# Mutating a helical minibinder against a bacterial RbsD/FucU family protein

The binder covered a largely helical surface on a bacterial RbsD/FucU transport family protein. Leucine, methionine and proline side chains formed a hydrophobic patch there, with glutamates, lysines and loop segments alongside. The binder, 65 residues long, faced this surface with two helices.

Target sequence: MLKGIPSILSPELLKVLMEMGHGDEIVLGDGNFPAASHAKRLVRCDGHGVPELLEAVLALFPLDTYGDQPVSLMAVVPGDPVQPVIWETYGELIGRHLPRAPMGQLERFAFYARAKEAYAIVATSESALYANIILRKGVVT

Starting binder sequence: SAELEAEASSVLQQMADVVLENNRNPGGEEESSERAEQLLERYDYLKGRIYEVYDQMAAEEAAAQ

The predicted pose of the binder on its target:
């Protein structure tokens, strides 16, 4: 039984989640991600960070357990010393739903190419670097 | 108004319930898309009404000063 909807789940986002099929992907983009130029379907989630959005989405979104990589991150580009602490937060949130879920990494241009094929991209105001994440929808078993 | 906002919140909960139903019944997305469009349209209507009420209240308060 659902007990109230977090306000971060807009009606536009809920419609996207209703319409996504098994194997479809959704991108949660950080504040630097070029969402508008890459999205087949753009949802805006301005004013919010990715961890809050991810937690809310995972309550309604079964991760694919039969594919090779239900979760994909954008790899830090060569030469950039950034170590994205936020990925630890993602691991904790995802682990509540799919323990030890593999989180793959895609090189920047491969990530952009995958995002263009995604069902939807959600634009956020997340200020952490390398905070983009792709989720693939599964089925409830 | 509180009644309109409660109704809008109820529409959001109905949308989330449809998402959960779809997760359990793969292949029903087309019928759920039609329901989703109806619910989104209802939500947009309710939000528009809420804004109109607040705009009218603000105009009346300004005129009373």
């Amino acid at each position: 039984m659902l007990k109230g909807i977090p306000s971060i789940l807009s009606p536009e986002l809920l419609k996207v989640l209703m319409e996504m099929g098994h194997g479809d992907e959704i991108v949660l983009g950080d504040g630097n991600f070029p969402a508008a130029s890459h999205a087949k379907r753009l949802v805006r989630c301005d004013g919010h960070g990715v961890p809050e959005l991810l937690e809310a989405v995972l309550a309604l979104f079964p991760l694919d357990t039969y594919g090779d990589q239900p979760v994909s991150l954008m790899a830090v580009v060569p030469g950039d010393p950034v170590q994205p602490v936020i990925w630890e937060t993602y691991g904790e949130l995802i682990g509540r739903h799919l323990p030890r879920a593999p989180m793959g990494q895609l090189e920047r241009f491969a990530f952009y190419a995958r995002a263009k094929e995604a069902y939807a991209i959600v634009a956020t105001s997340e200020s952490a670097l390398y905070a983009n994440i792709i989720l693939r929808k599964g089925v409830v078993t | 108004s509180a009644e309109l906002e409660a109704e809008a919140s109820s529409v959001l909960q109905q949308m989330a319930d449809v998402v959960l139903e779809n997760n359990r019944n793969p292949g029903g997305e087309e019928e759920s898309s039609e329901r989703a469009e109806q619910l989104l349209e209802r939500y947009d209507y309710l939000k528009g009404r809420i804004y109109e009420v607040y705009d009218q209240m603000a105009a009346e308060e300004a005129a009373a000063q």

Binder helix 1 lay across target Pro11, Leu14, Met18 and Leu60, while helix 2 ran past target Glu12, Lys15 and Glu19. A script chose the mutations, and each candidate was built from and compared with the current lead, the best design up to that point. All structures and changes in binding were computed, and none was checked by experiment.

## Met15 to Leu

Met15 to Leu, within the binding region of helix 1, was predicted to disfavor binding. The binder's methionine had rested against target Pro11, Leu14, Lys15 and Met18, whereas the leucine candidate could not be placed reliably. Leucine is similarly hydrophobic, but its shorter, branched side chain may have followed this surface less well.

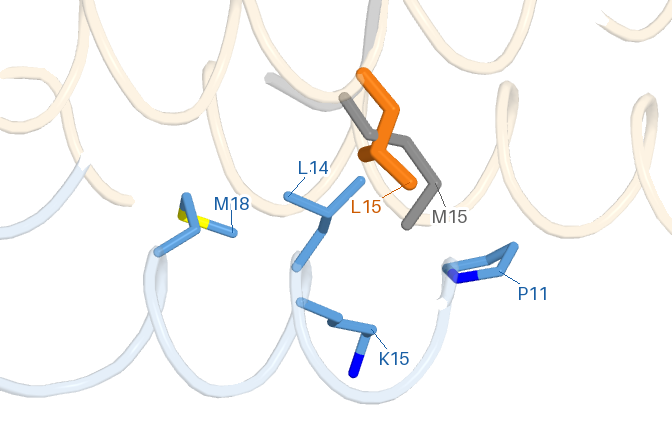
Binder Met15 to Leu, with the old side chain in gray, the new one in orange, and target Pro11, Leu14, Lys15 and Met18 in blue. Each close-up shows one of several predicted models, with close polar atoms joined by dashes; the text counts only contacts that most of the models share.

## Leu40 to Phe

For Leu40 to Phe, the predicted outcome was a looser binder than the current lead. From helix 2, the leucine had touched target Pro11 and Lys15. No dependable bound structure emerged with phenylalanine, whose broad, rigid ring was perhaps harder to accommodate than an aliphatic chain.

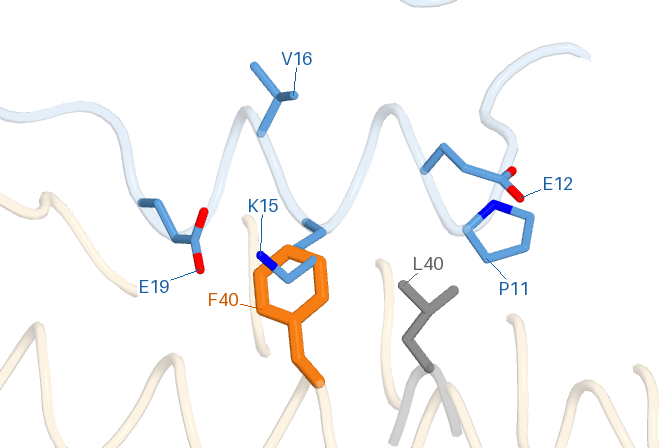
Binder Leu40 to Phe, overlaid on the earlier pose near target Pro11, Glu12 and Lys15.

## Asn23 to Leu

The Asn23 to Leu candidate bound the target worse in the prediction. This helix 1 asparagine had hydrogen-bonded to target Lys137 and the backbone of Leu60, leaned on Pro62, and made a backbone-to-backbone hydrogen bond with Val140. The candidate's placement was uncertain. Leucine is about the same size, but its side chain cannot form hydrogen bonds, a plausible reason for the loss.

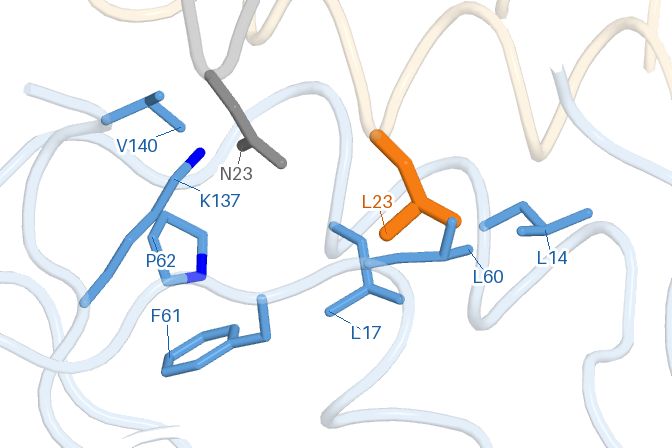
Binder Asn23 to Leu, overlaid on the earlier pose near target Leu60, Pro62, Lys137 and Val140.

## Ala36 to Pro

Against the target, the Ala36 to Pro candidate was predicted to perform far worse than the current lead. The alanine had sat against target Met18, and with proline no convincing complex formed. Proline lacks the backbone amide hydrogen that a helix relies on, so it probably distorted the binder's helix 2.

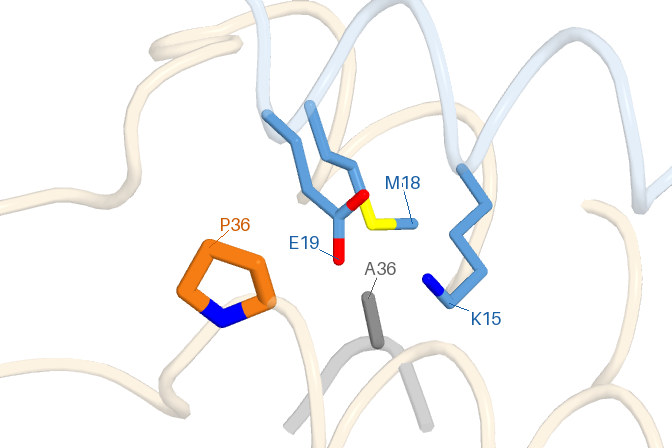
Binder Ala36 to Pro, overlaid on the earlier pose near target Lys15, Met18 and Glu19.

## Leu12 to Ala

Given Leu12 to Ala, the binder was expected to bind the target far worse. The leucine in helix 1 had covered target Pro11, while the alanine candidate had no well-defined position on the target. Trimming the side chain to a methyl group presumably gave up useful hydrophobic packing.

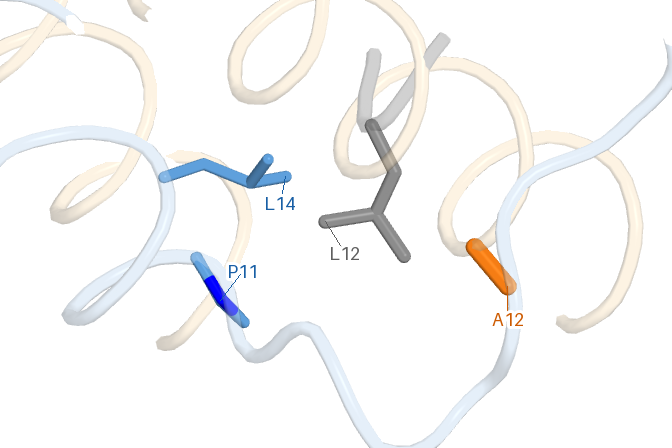
Binder Leu12 to Ala, overlaid on the earlier pose near target Pro11 and Leu14.

## Tyr43 to His

Where Tyr43 was changed to His, the binder's predicted affinity fell sharply. The tyrosine had met target Pro11 from helix 2, but the histidine's contacts could not be established. Aromatic rings often pack well against proline, and the smaller, more polar imidazole may have been a poor substitute.

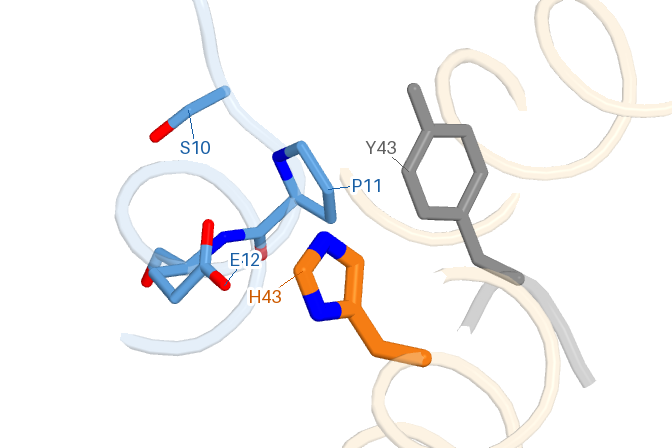
Binder Tyr43 to His, overlaid on the earlier pose near target Ser10, Pro11 and Glu12.

## Gln13 to Leu

Gln13 to Leu, in the binder's first helix, was predicted to disfavor binding strongly. The glutamine had lain against target Ile5, and the candidate gave no trustworthy bound arrangement. Leucine would seem a natural partner for isoleucine, so the contacts did not explain this result.

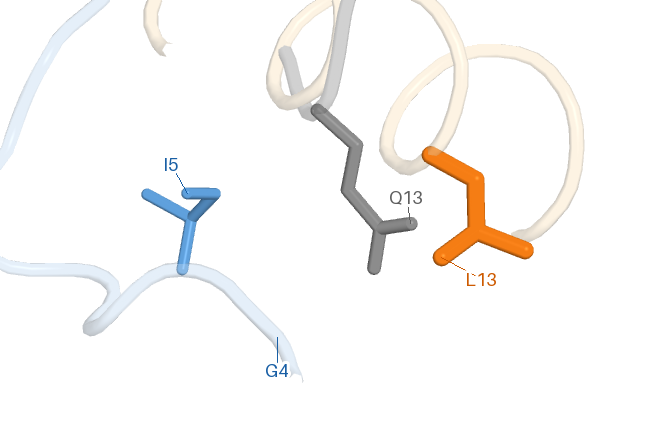
Binder Gln13 to Leu, overlaid on the earlier pose near target Gly4 and Ile5.

## Leu40 to Met

For Leu40 to Met, the computed outcome was a binder on par with the current lead, and the mutation was not kept. The methionine retained target Lys15 and exchanged Pro11 for Glu12. Binder Ala36 gained contact with target Lys15, and binder Glu37 moved away from the like charge of target Glu19. However, binder Asn23 lost its backbone hydrogen bond with target Val140, and binder Pro26 left target Val139. A flexible chain seemed to fit where phenylalanine had not, with gains and losses roughly cancelling.

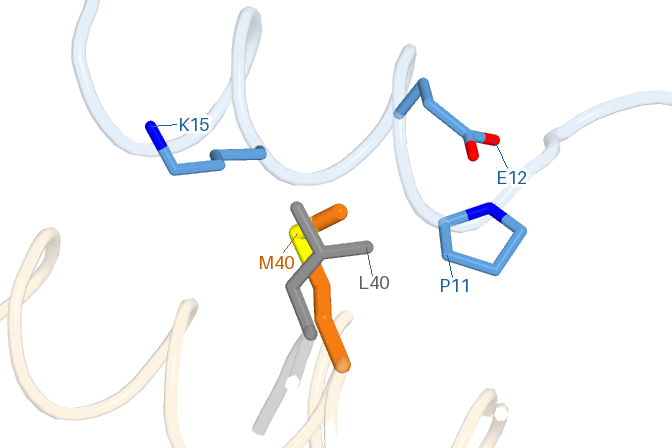
Binder Leu40 to Met beside target Pro11, Glu12 and Lys15.

## Glu29 to Gln

The Glu29 to Gln candidate bound about the same in the prediction, leaving the current lead in place. This helix 2 glutamate had only grazed target Met18 through Gly21, and glutamine just brushed Glu19 and Gly21. Binder Glu37 and Asp44 drew away from acidic target residues, while binder Leu40 lost target Lys15. Removing so peripheral a charge apparently mattered little.

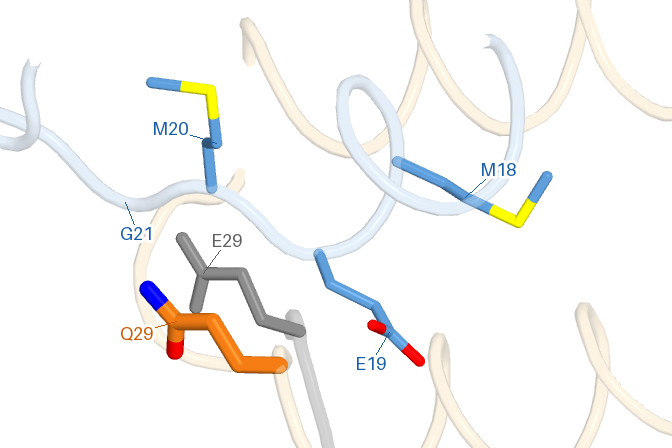
Binder Glu29 to Gln beside target Met18, Glu19, Met20 and Gly21.

## Leu20 to Met

The Leu20 to Met candidate was predicted to perform on par with the current lead and was not carried forward. Both side chains reached from helix 1 to target Leu60, while target Lys15 traded binder Leu40 for Ala36 as a neighbor. Either hydrophobic side chain seemed adequate here.

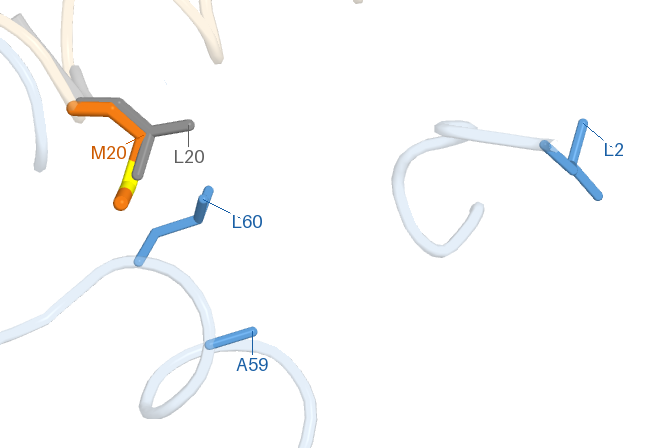
Binder Leu20 to Met beside target Leu2, Ala59 and Leu60.

## Met15 to Trp, Ala16 to Arg, Ala36 to Phe and Glu37 to Trp

Given Met15 to Trp, Ala16 to Arg, Ala36 to Phe and Glu37 to Trp together, the binder was expected to bind far worse. Binder Met15 had lain along the target helix between Pro11 and Met18. Binder Ala16 and Ala36 had touched target Ile5 and Met18, respectively, and binder Glu37 had been near target Glu19. No reliable complex remained. Every replacement added bulk, which suggested crowding, but no single mutation could be blamed.

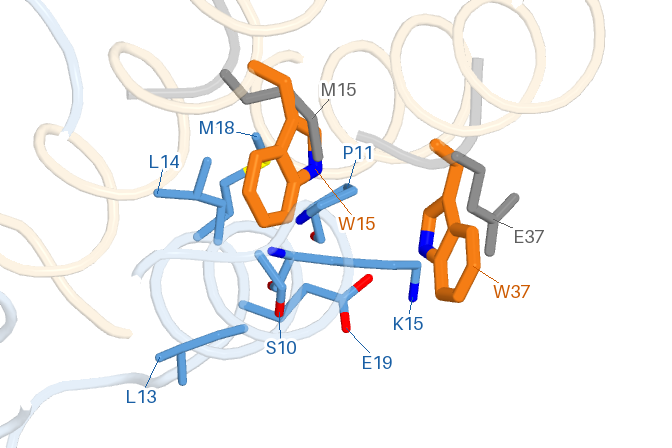
Binder Met15 to Trp and Glu37 to Trp, overlaid on the earlier pose near target Pro11, Leu14, Lys15, Met18 and Glu19.

## Val19 to Leu

Where Val19 was changed to Leu, the binder's computed affinity dropped. The valine in helix 1 had nestled among target Leu17, Met18 and Leu60, while the leucine candidate could not be positioned with confidence. Leucine branches one carbon farther from the backbone, which may have put its bulk where this hollow had little room.

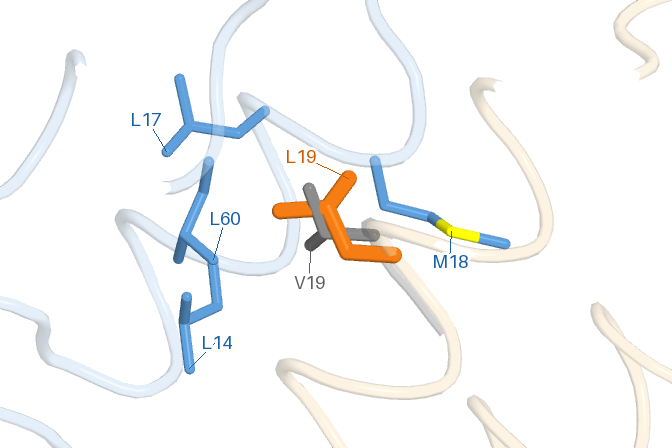
Binder Val19 to Leu among target Leu14, Leu17, Met18 and Leu60.

## Val19 to Ile

Val19 to Ile, within the binding region, was predicted to favor binding strongly, and this candidate became the current lead. The isoleucine kept target Leu17, Met18 and Leu60 and also reached Leu14. Binder Leu12 gained target Ile5 and Leu14, and binder Glu29 settled against target Glu19. Meanwhile, binder Met15, Glu37 and Leu40 drew away from target Pro11, Glu19 and Lys15, respectively.

Leucine and isoleucine are isomers, so their opposite outcomes pointed to shape. Isoleucine retains valine's branch at the beta carbon and extends one arm, which probably preserved the original fit while filling more space.

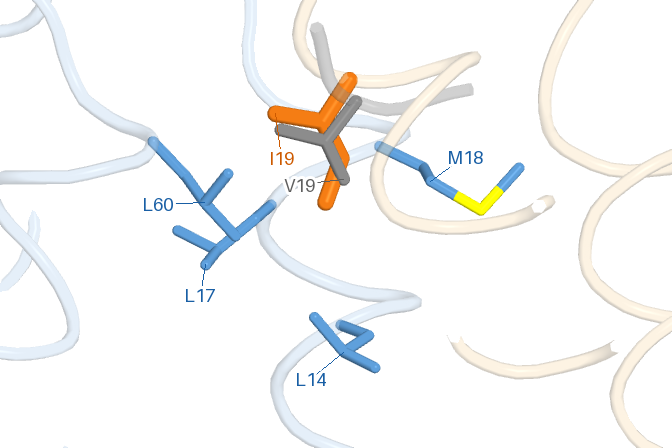
Binder Val19 to Ile among target Leu14, Leu17, Met18 and Leu60.

## Arg35 to Tyr

For Arg35 to Tyr, the predicted outcome was a far looser binder than the current lead, which now carried Ile19. The helix 2 arginine had only skimmed target Met18, and the tyrosine candidate lacked a credible binding mode. So faint a contact did not account for so large a loss.

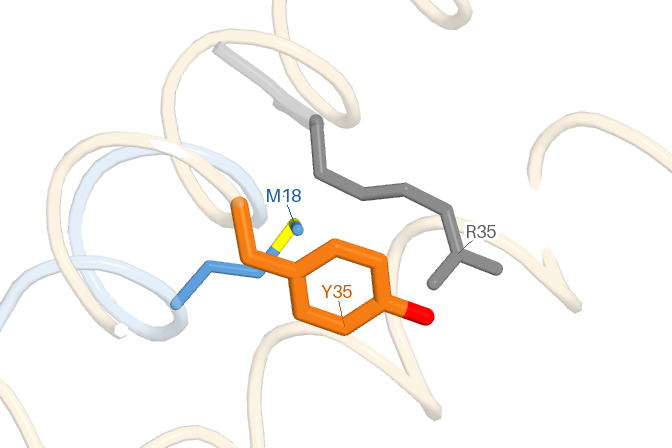
Binder Arg35 to Tyr, overlaid on the earlier pose near target Met18.

## Arg24 to Tyr

The Arg24 to Tyr candidate bound far worse in the prediction. The helix 1 arginine had rested on target Val140, and the tyrosine's placement was unresolved. A stiff ring may have suited this target loop less than a flexible, charged chain, although the contacts offered little evidence.

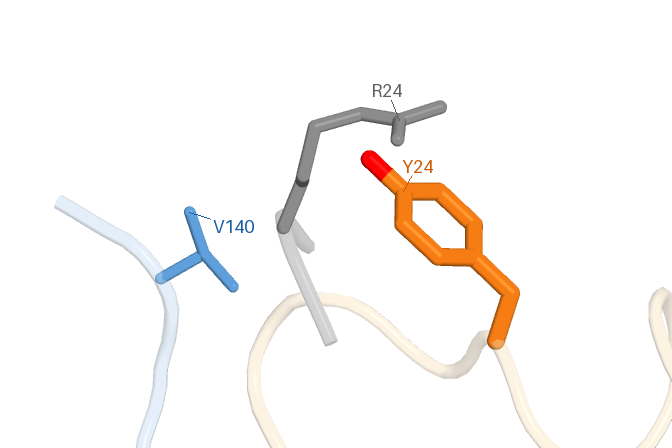
Binder Arg24 to Tyr, overlaid on the earlier pose near target Val140.

## Met15 to Ile, Asp17 to Gly, Ile19 to Leu and Glu29 to Arg

The candidate combining Met15 to Ile, Asp17 to Gly, Ile19 to Leu and Glu29 to Arg was predicted to perform far worse than the current lead. Binder Met15 and Ile19 had shared the patch around target Leu14 and Met18. Binder Asp17 had touched target Met1, and binder Glu29 had lain along target Glu19, Met20 and Gly21. The new contacts could not be assigned. Leucine at binder position 19 had already fared poorly, and glycine tends to destabilize helices, but the individual effects could not be separated.

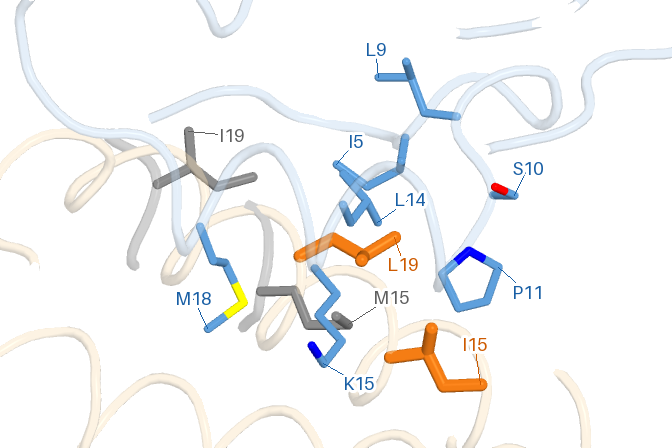
Binder Ile19 to Leu and Met15 to Ile, overlaid on the earlier pose near target Pro11, Leu14, Lys15 and Met18.

## Asn23 to Glu

Given Asn23 to Glu, the binder was expected to bind far worse. The asparagine had still held its hydrogen bonds to target Leu60, Lys137 and Val140, whereas glutamate yielded no secure arrangement. A negative charge might look attractive beside target Lys137. Yet glutamate is longer and, like leucine, has no side-chain donor for the backbone carbonyl of target Leu60, which may explain why both replacements fell behind.

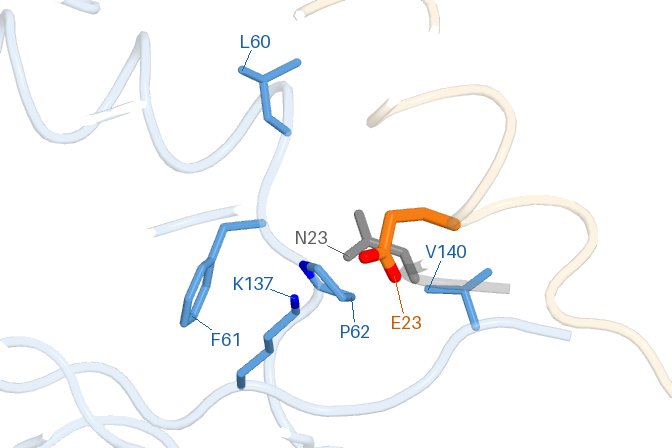
Binder Asn23 to Glu beside target Leu60, Pro62, Lys137 and Val140.

## Ser32 to Arg

Where Ser32 was changed to Arg, predicted affinity climbed, and the candidate became the current lead. The helix 2 serine had touched target Met18. Arginine instead lay against target Glu19 and hydrogen-bonded to its backbone. Binder Ala36, Leu39 and Leu40 gained target Glu19, Met18 and Lys15, respectively, while binder Glu29 left target Glu19 through Gly21. A long, positive hydrogen-bond donor plausibly suited this acidic edge, although no salt bridge was modelled.

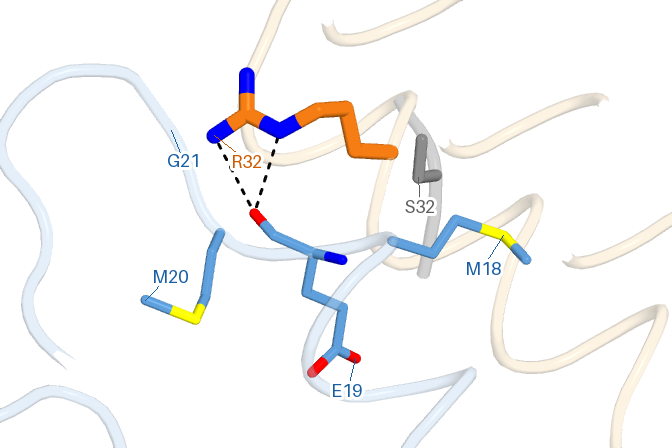
Binder Ser32 to Arg beside target Met18, Glu19, Met20 and Gly21.

## Ser9 to Lys, Val18 to Ala, Ser33 to Val and Lys47 to Asp

Together, Ser9 to Lys, Val18 to Ala, Ser33 to Val and Lys47 to Asp were predicted to favor binding, and all were kept alongside Ile19 and Arg32. Binder positions 9 and 47 had no lasting target contact before or after. In helix 1, binder Ala18 maintained valine's contact with target Met18. In helix 2, binder Val33 pressed against target Glu19, which serine had scarcely reached in the preceding lead.

Binder Arg35 also gained target Met18, though binder Ala16 lost target Leu60 and binder Asp44 approached the like charge of target Glu12. Closer packing by helix 2 may have helped, but the gain could be credited only to the set.

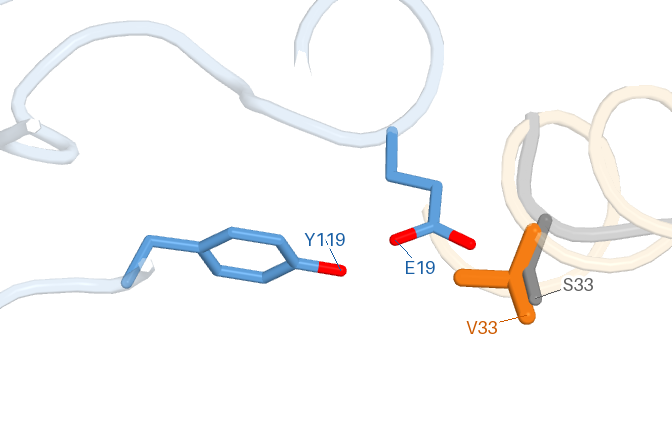
Binder Ser33 to Val beside target Glu19 and Tyr119.

## The final design

This last candidate was the best overall and was predicted to bind far better than the starting design, with a confidently modelled interface. It carried Ser9 to Lys, Val18 to Ala, Val19 to Ile, Ser32 to Arg, Ser33 to Val and Lys47 to Asp.

Final binder sequence: SAELEAEAKSVLQQMADAILENNRNPGGEEERVERAEQLLERYDYLDGRIYEVYDQMAAEEAAAQ

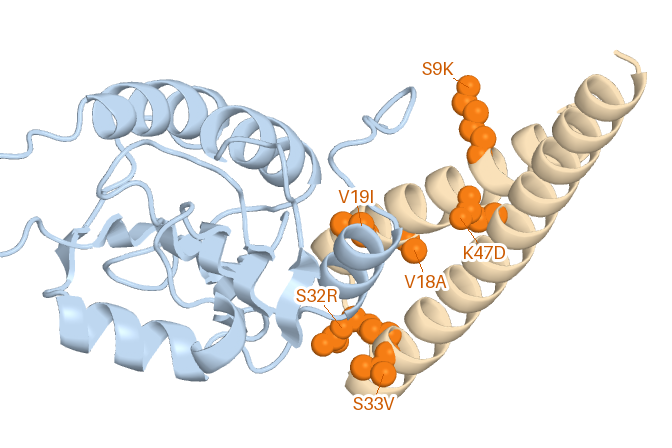
The whole final complex, with the target in pale blue, the binder in pale orange and the side chains that differ from the start as orange spheres.

## What this target wanted from a binder

The predictions favored closely fitted hydrophobic side chains over target Pro11, Leu14, Leu17, Met18 and Leu60. On the binder, that meant beta-branched isoleucine at position 19, flexible methionine at 15, leucine at 12 and tyrosine at 43. Binder positions 20 and 40 accepted either leucine or methionine.

Around that patch, the predictions favored hydrogen bonds to the target's backbone. In the final complex, binder Gln13, Asn22, Asn23 and Arg32 bonded to the backbone of target Leu2, Met18, Leu60 and Glu19, respectively, although Asn22 was never varied.

They disfavored leucine at binder positions 13, 15 and 19, leucine or glutamate at 23, proline at 36, and the smaller residues tried at 12 and 43. New aromatic rings at 24, 35 or 40 also lowered predicted binding, as did several bulky replacements made at once. On this surface, added hydrophobic bulk appeared to help only where its shape matched the space available.